The target is a sulfatase-modifying factor enzyme domain-containing protein from Streptomyces.

Target sequence: MGGNSWWQIGPYDADPAVAFRRAQADELAEDDRGFPDRTIEELWKSEDWAEYIFTGGTATVLDQIRTVDATAPEDGPYMRPLTREEVRAWCPHGKPTAAEWEAALRADDDLYPDRGLGRCTPLFEGGEPTRIGYWGVTAD

Starting minibinder sequence: LRELVRFLLRIMFRSFIAEEKKKGNFSLNEKIVRKFFQHAKPFDKKVKKVEKILRKKGLIPPQ

Backbone model:
Amino acid sequence: MGGNSWWQIGPYDADPAVAFRRAQADELAEDDRGFPDRTIEELWKSEDWAEYIFTGGTATVLDQIRTVDATAPEDGPYMRPLTREEVRAWCPHGKPTAAEWEAALRADDDLYPDRGLGRCTPLFEGGEPTRIGYWGVTAD
Amino acid sequence: LRELVRFLLRIMFRSFIAEEKKKGNFSLNEKIVRKFFQHAKPFDKKVKKVEKILRKKGLIPPQ
């Protein structure tokens, strides 16, 4: 694909939607791409933002509008948490560390979704979820 | 390949938005964004197919 695969780690929350919004807020706070003084909601109402995302993207969590359910079809620019079954396909014990997750992404191109989509999963330390891994492919 | 994909996507997006405005949809929302994503799927499939061929031939790097 002409798109760029990307991955990043964000803060944990038991509610994937809350965690995703926090990760997006962190990305916007660091942003210097020229989209000043707009919220995530305002950005996705603008033609210049949508054009930027659909013709290239940011290679970050900013590329997806919102989370969807883990069982939802991957259709649209959404962030989908993996199911337990999907995680166990590459992490049999079901509670991947960040290192295990990064190794899986390097080893298996099939873990990446189609262009413009995002996936996420909790990352564990000592048996407890402490962060969330996000990954995807840009539109270009 | 990447620059060509960007160019074609830009043309597709701008054409799509122009058509939505003709229908009276002057504001962007999630529904219209999702509709464009669906509109672009056949193009995305063609790009994926071409990329697979080029990658198999060693003309672009692995994903």
């Amino acid at each position: 694909m002409g798109g760029n695969s990307w991955w990043q780690i964000g803060p944990y929350d038991a509610d994937p939607a809350v965690a995703f919004r926090r990760a997006q807020a962190d990305e916007l706070a660091e942003d210097d791409r020229g989209f000043p003084d707009r919220t995530i909601e305002e950005l996705w109402k603008s033609e210049d933002w949508a054009e930027y995302i659909f013709t290239g993207g940011t290679a970050t969590v900013l590329d997806q509008i919102r989370t969807v359910d883990a069982t939802a079809p991957e259709d649209g620019p959404y962030m989908r948490p993996l199911t337990r079954e999907e995680v166990r396909a590459w992490c049999p014990h079901g509670k991947p560390t960040a290192a295990e997750w990064e190794a899986a992404l390097r080893a298996d191109d099939d873990l990446y979704p189609d262009r413009g989509l995002g996936r996420c999963t909790p990352l564990f330390e000592g048996g407890e979820p402490t962060r969330i891994g996000y990954w995807g492919v840009t539109a270009d | 390949l990447r620059e060509l994909v960007r160019f074609l996507l830009r043309i597709m997006f701008r054409s799509f938005i122009a058509e939505e405005k003709k229908k009276g949809n002057f504001s962007l929302n999630e529904k219209i964004v999702r509709k464009f994503f669906q509109h672009a799927k056949p193009f995305d499939k063609k790009v994926k197919k071409v990329e697979k061929i080029l990658r198999k031939k060693g003309l672009i790097p692995p994903q």

All structures and binding outcomes described here are computed rather than measured.

The first trial applies F13N+Q63W to the starting design, and computed binding goes down sharply. Binder F13, on the first helix, originally rests against target A50, E51 and F54, whereas the terminal Q63 only grazes the target. The variant cannot be placed reliably, so its contacts are unknown. Trading a phenyl ring for a small polar amide is the likelier cause, though the replacements are not tested separately. The starting design remains the current lead.

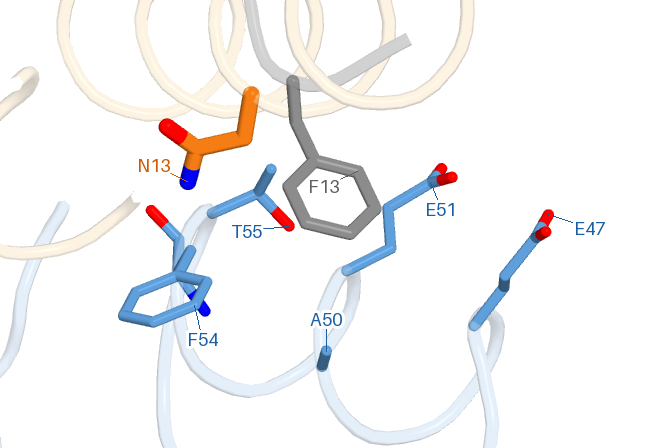
F13N, overlaid on the earlier design's pose, with the old side chain gray, the new one orange and target E47, A50, E51, F54 and T55 blue. Throughout, dashed lines are the polar contacts of just the one model drawn; the discussion ignores those that don't recur across predictions.

With L28F+D44H, the binder is predicted to bind far more tightly. In the loop between its helices, F28 keeps leucine's contacts with target K45 and S46 and also reaches E47 and A50. On the second helix, H44 gives up aspartate's salt bridge to target R115 but still lies against that residue, and it hydrogen-bonds to the backbone of target A139. Either replacement could account for the gain, and both are carried forward.

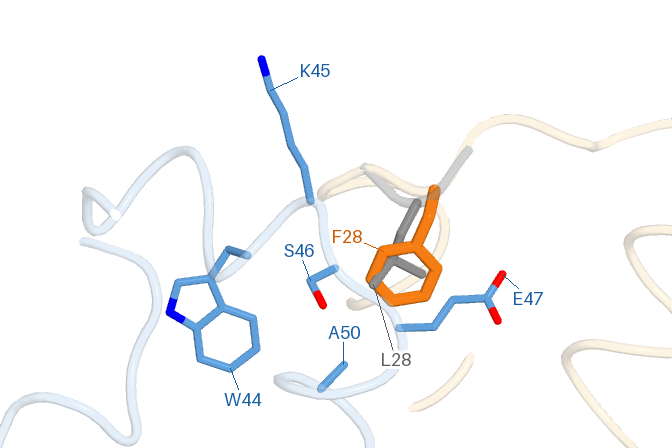
L28F beside target W44, K45, S46, E47 and A50.

F28H+Q63M leaves computed binding about level, and the current lead stands. Histidine meets the same target residues as phenylalanine, suggesting that this loop site accepts a more polar ring. At the binder's tail, M63 stays against target D109 and exchanges M1 for Y112, to no evident advantage.

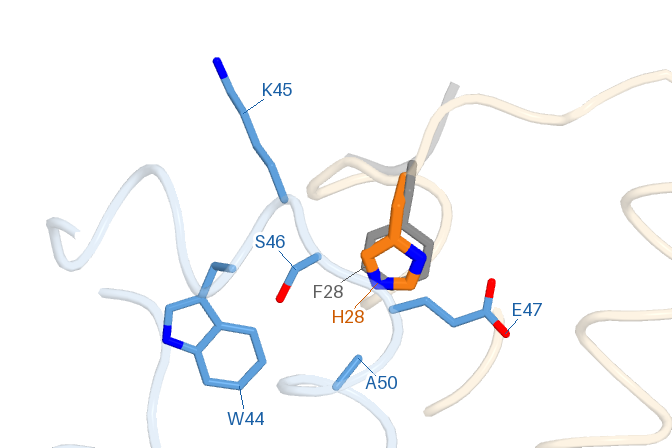
F28H with target W44, K45, S46, E47 and A50.

F13Y+H44Y also performs much like the current lead in silico and is not adopted. Binder Y13 preserves the packing against target A50, E51 and F54 and adds a hydrogen bond to the backbone of E47. Binder Y44 reproduces histidine's contacts with target R115 and A139. Both positions seem to tolerate one aromatic ring in place of another.

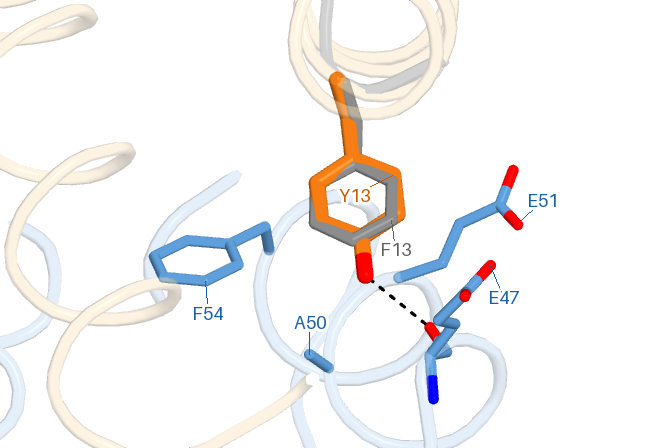
F13Y among target E47, A50, E51 and F54.

The next trial introduces R34Q+Q38L, and the modelled interaction gets stronger. Both binder positions face target D75. Q34 replaces arginine's salt bridge with a hydrogen bond and close packing, losing touch with target Y78, while L38 replaces a hydrogen bond with packing. The pair suggests that fitting around this aspartate can count for more than matching its charge. Both replacements enter the current lead.

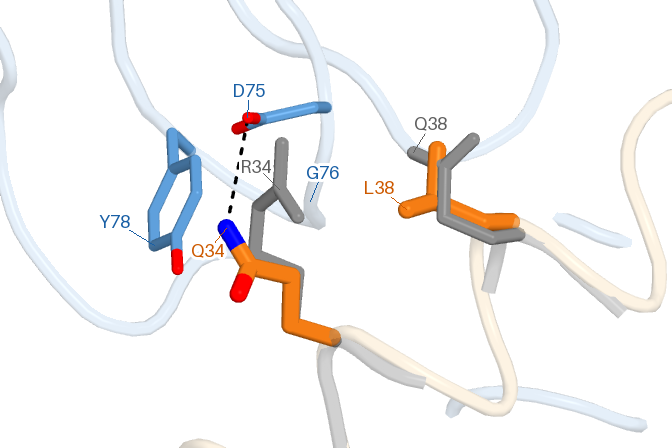
R34Q+Q38L near target D75, G76 and Y78.

A40I outperforms the current lead in silico. Alanine makes no consistent contact with the target, but isoleucine reaches target F54, a ring already bordered by binder F13, V33 and F36. The larger hydrophobic side chain probably fills spare room in that cluster. Contacts also shift elsewhere, with binder H44 engaging target A139 and binder L9 moving from target T55 to D140. I40 is kept.

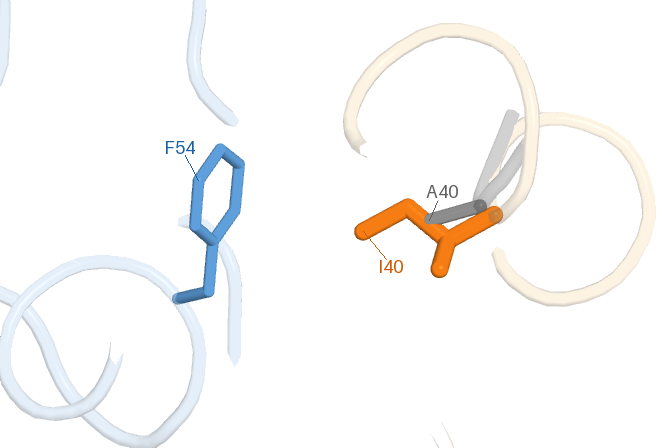
A40I and target F54.

R2N+R55W makes little difference to predicted binding and is set aside. Binder N2 loses arginine's hydrogen bond to target N4 and its salt bridge to D140. Binder position 55 goes from brushing target M1 to having no persistent partner. The polar contacts of R2 therefore look dispensable.

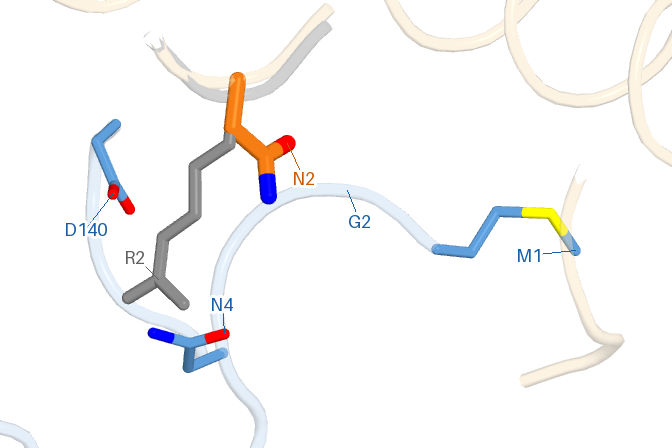
R2N with target M1, G2, N4 and D140.

After V5Y, the modelled interaction is about as strong as before, so valine stays. Where valine only skims target D140, tyrosine lies against M1 and D140 and hydrogen-bonds to the latter's backbone. However, binder R2 and R6 lose their salt bridges to D140, which may cancel the benefit.

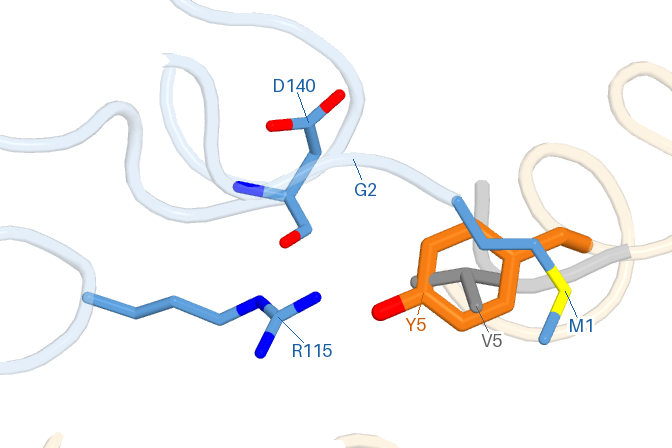
V5Y beside target M1, G2, R115 and D140.

Computed binding holds steady with Q34H+E51Q, and neither is retained. Binder H34 keeps the hydrogen bond and packing at target D75 and also touches Y78. Binder Q51 maintains the contacts with target M1 and G2, while a hydrogen bond to R115 replaces the salt bridge. These polar side chains apparently do much the same work as the old ones.

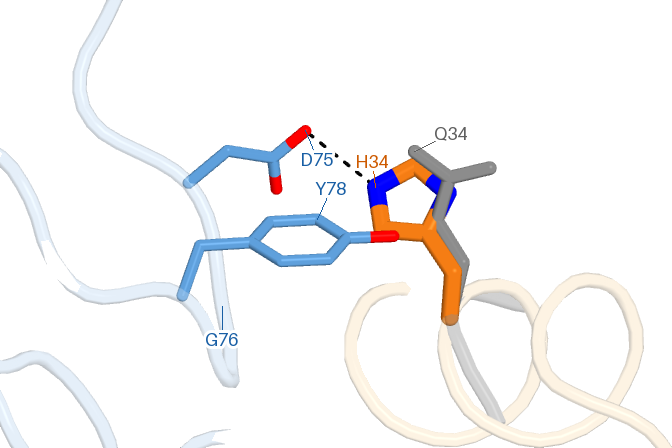
Q34H next to target D75, G76 and Y78.

F28V roughly matches the current lead in silico, and F28 stays. Valine still meets target K45, S46 and E47 but falls short of A50. A ring thus appears unnecessary here, hinting that D44H contributed to the earlier large gain, although no trial isolates it.

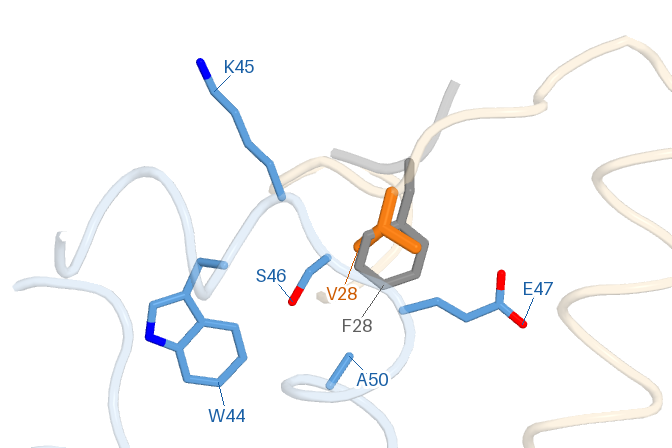
F28V alongside target W44, K45, S46, E47 and A50.

The F37H+H44L variant is predicted to bind more weakly and is dropped. Binder F37 spans target F54, the D75–P77 loop, G116 and L117; the smaller, more polar histidine loses G116 and L117. Binder L44 still touches target R115, but its side chain cannot hydrogen-bond, and the link to A139 disappears. Either loss could explain the result, which new polar contacts from binder K41 and K45 do not offset.

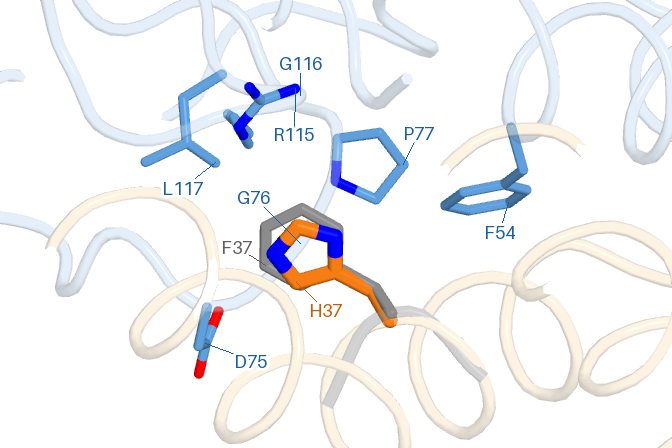
F37H amid target F54, D75, G76, P77, G116 and L117.

With F36Q+Q63A, computed binding goes down, leaving the current lead in place. Binder Q36 still touches target F54, but it sets a polar amide where an aromatic ring was. At the tail, A63 contacts target M1 instead of D109. Poorer hydrophobic packing around F54 is a plausible cause, though the tail may contribute.

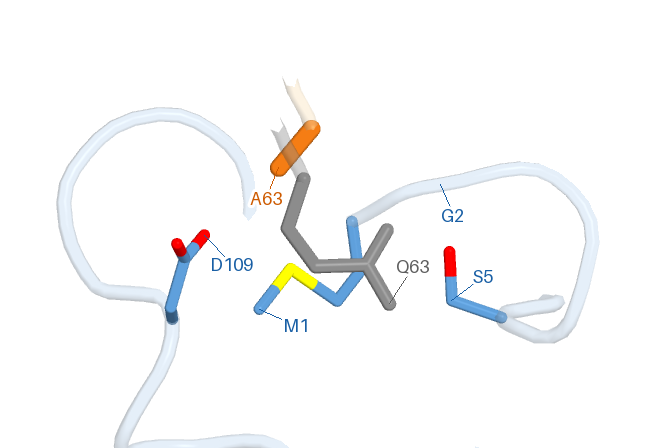
Q63A with target M1, G2, S5 and D109.

R55K has no appreciable effect on the modelled interaction and is not carried forward. Both side chains are positively charged and only graze target M1, so the interface has little to gain or lose.

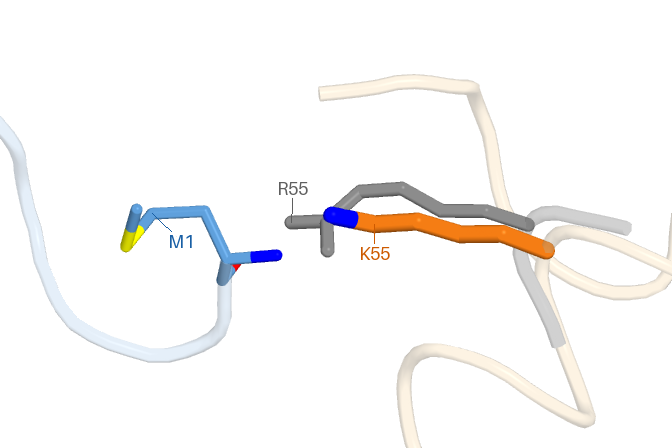
R55K and target M1.

V33L underperforms in silico, and valine is retained. Binder V33 nestles among target W44, F54, I65 and P77. Leucine loses P77, and binder I40 loses its contact with target F54. Since both side chains are hydrophobic, shape is the likely issue: the longer leucine seems to fit less well and to disturb nearby packing.

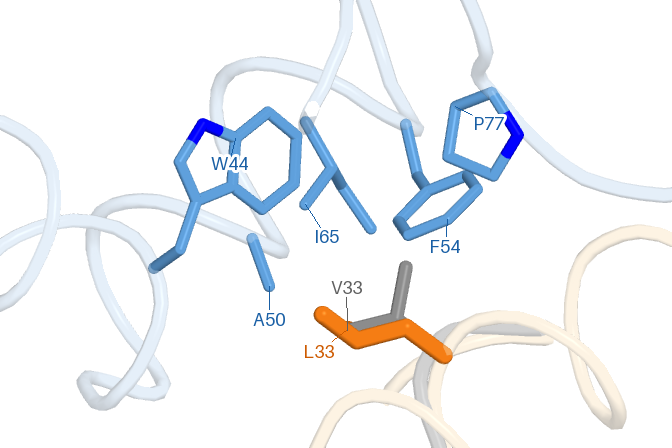
V33L among target W44, A50, F54, I65 and P77.

Under Q34M+Q63N, the modelled interaction gets weaker, and the pair is discarded. Binder M34 lies against target G76 and Y78 but lacks the polar link to D75 that arginine, glutamine and histidine each provide. The shorter N63 nearly loses target D109, and binder I40 again parts from target F54. The missing bond to D75 may matter, but it cannot be singled out.

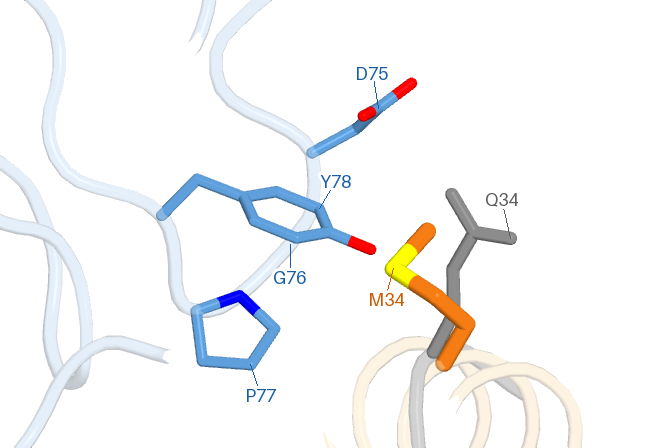
Q34M beside target D75, G76, P77 and Y78.

E51F in the binder is predicted to bind about as tightly as the current lead, which is kept. Phenylalanine rests against target M1 and G2, giving up glutamate's hydrogen bond to the G2 backbone and its salt bridge to R115. Either packing compensates or those polar contacts contribute little.

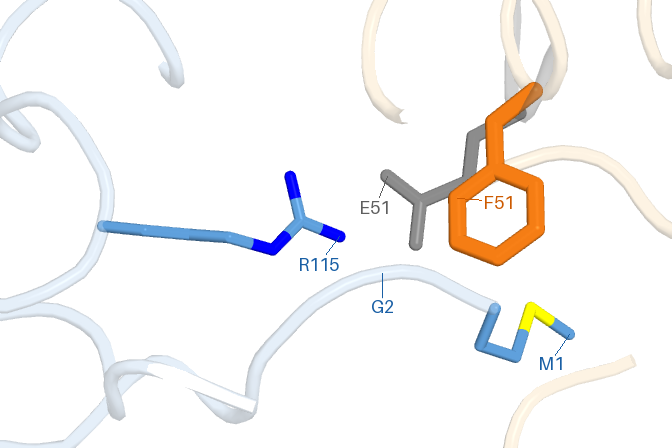
Binder E51F with target M1, G2 and R115.

L9K sends computed binding down and is not adopted. Leucine rests against target D140, whereas lysine hydrogen-bonds to the backbones of target F54 and A139. Meanwhile binder H44 loses its own bond to A139, and binder I40 loses contact with F54. Lysine may compete with established contacts and pay a penalty for shedding water from its charged tip.

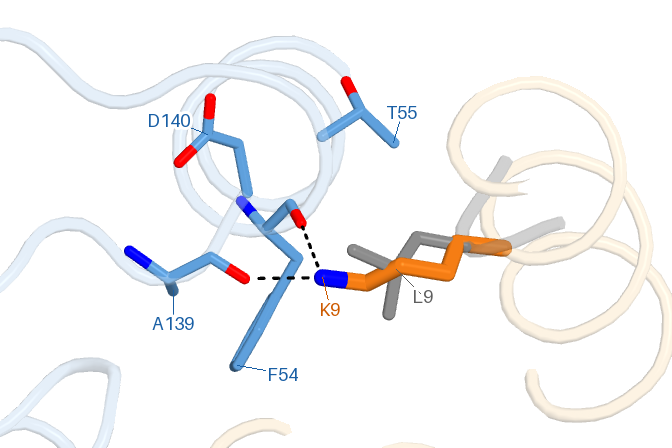
L9K near target F54, T55, A139 and D140.

The best design overall carries L28F+R34Q+Q38L+A40I+D44H. It is predicted to bind far more tightly than the starting design, and its interface is modelled with confidence.

Final minibinder sequence: LRELVRFLLRIMFRSFIAEEKKKGNFSFNEKIVQKFFLHIKPFHKKVKKVEKILRKKGLIPPQ

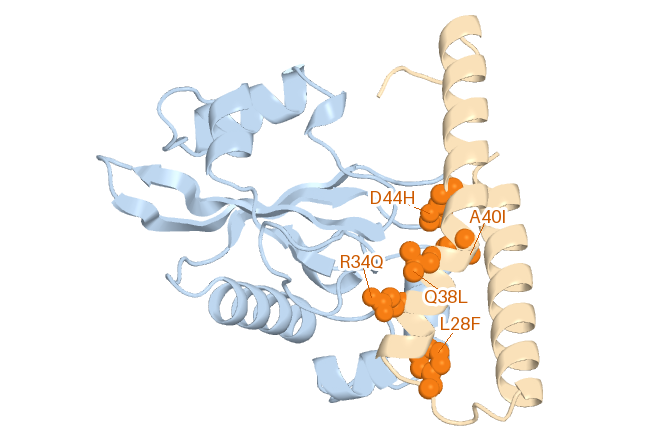
The whole final complex, with the target pale blue, the binder pale orange and side chains that differ from the start as orange spheres.

The predictions favor a binder that surrounds target F54 with well-fitted hydrophobic side chains: an aromatic ring at binder position 13, phenylalanines at 36 and 37, a compact valine at 33 and isoleucine at 40. Around this core, they favor histidine or tyrosine at 44, lying against target R115 and bonding to the A139 backbone, and a hydrogen-bonding glutamine or histidine at 34, together with leucine at 38, against target D75. The preferences at 33 and 40 rest on single replacements; the others are inferred from paired ones.

Binder position 28 accepts phenylalanine, histidine or valine, and the replacements tried at 2, 5, 51 and 55 scarcely alter computed binding. The predictions argue against trading core rings for smaller polar groups, lengthening V33 or replacing L9 with lysine. An added hydrogen bond is not expected to help if it comes at the expense of the packing around target F54.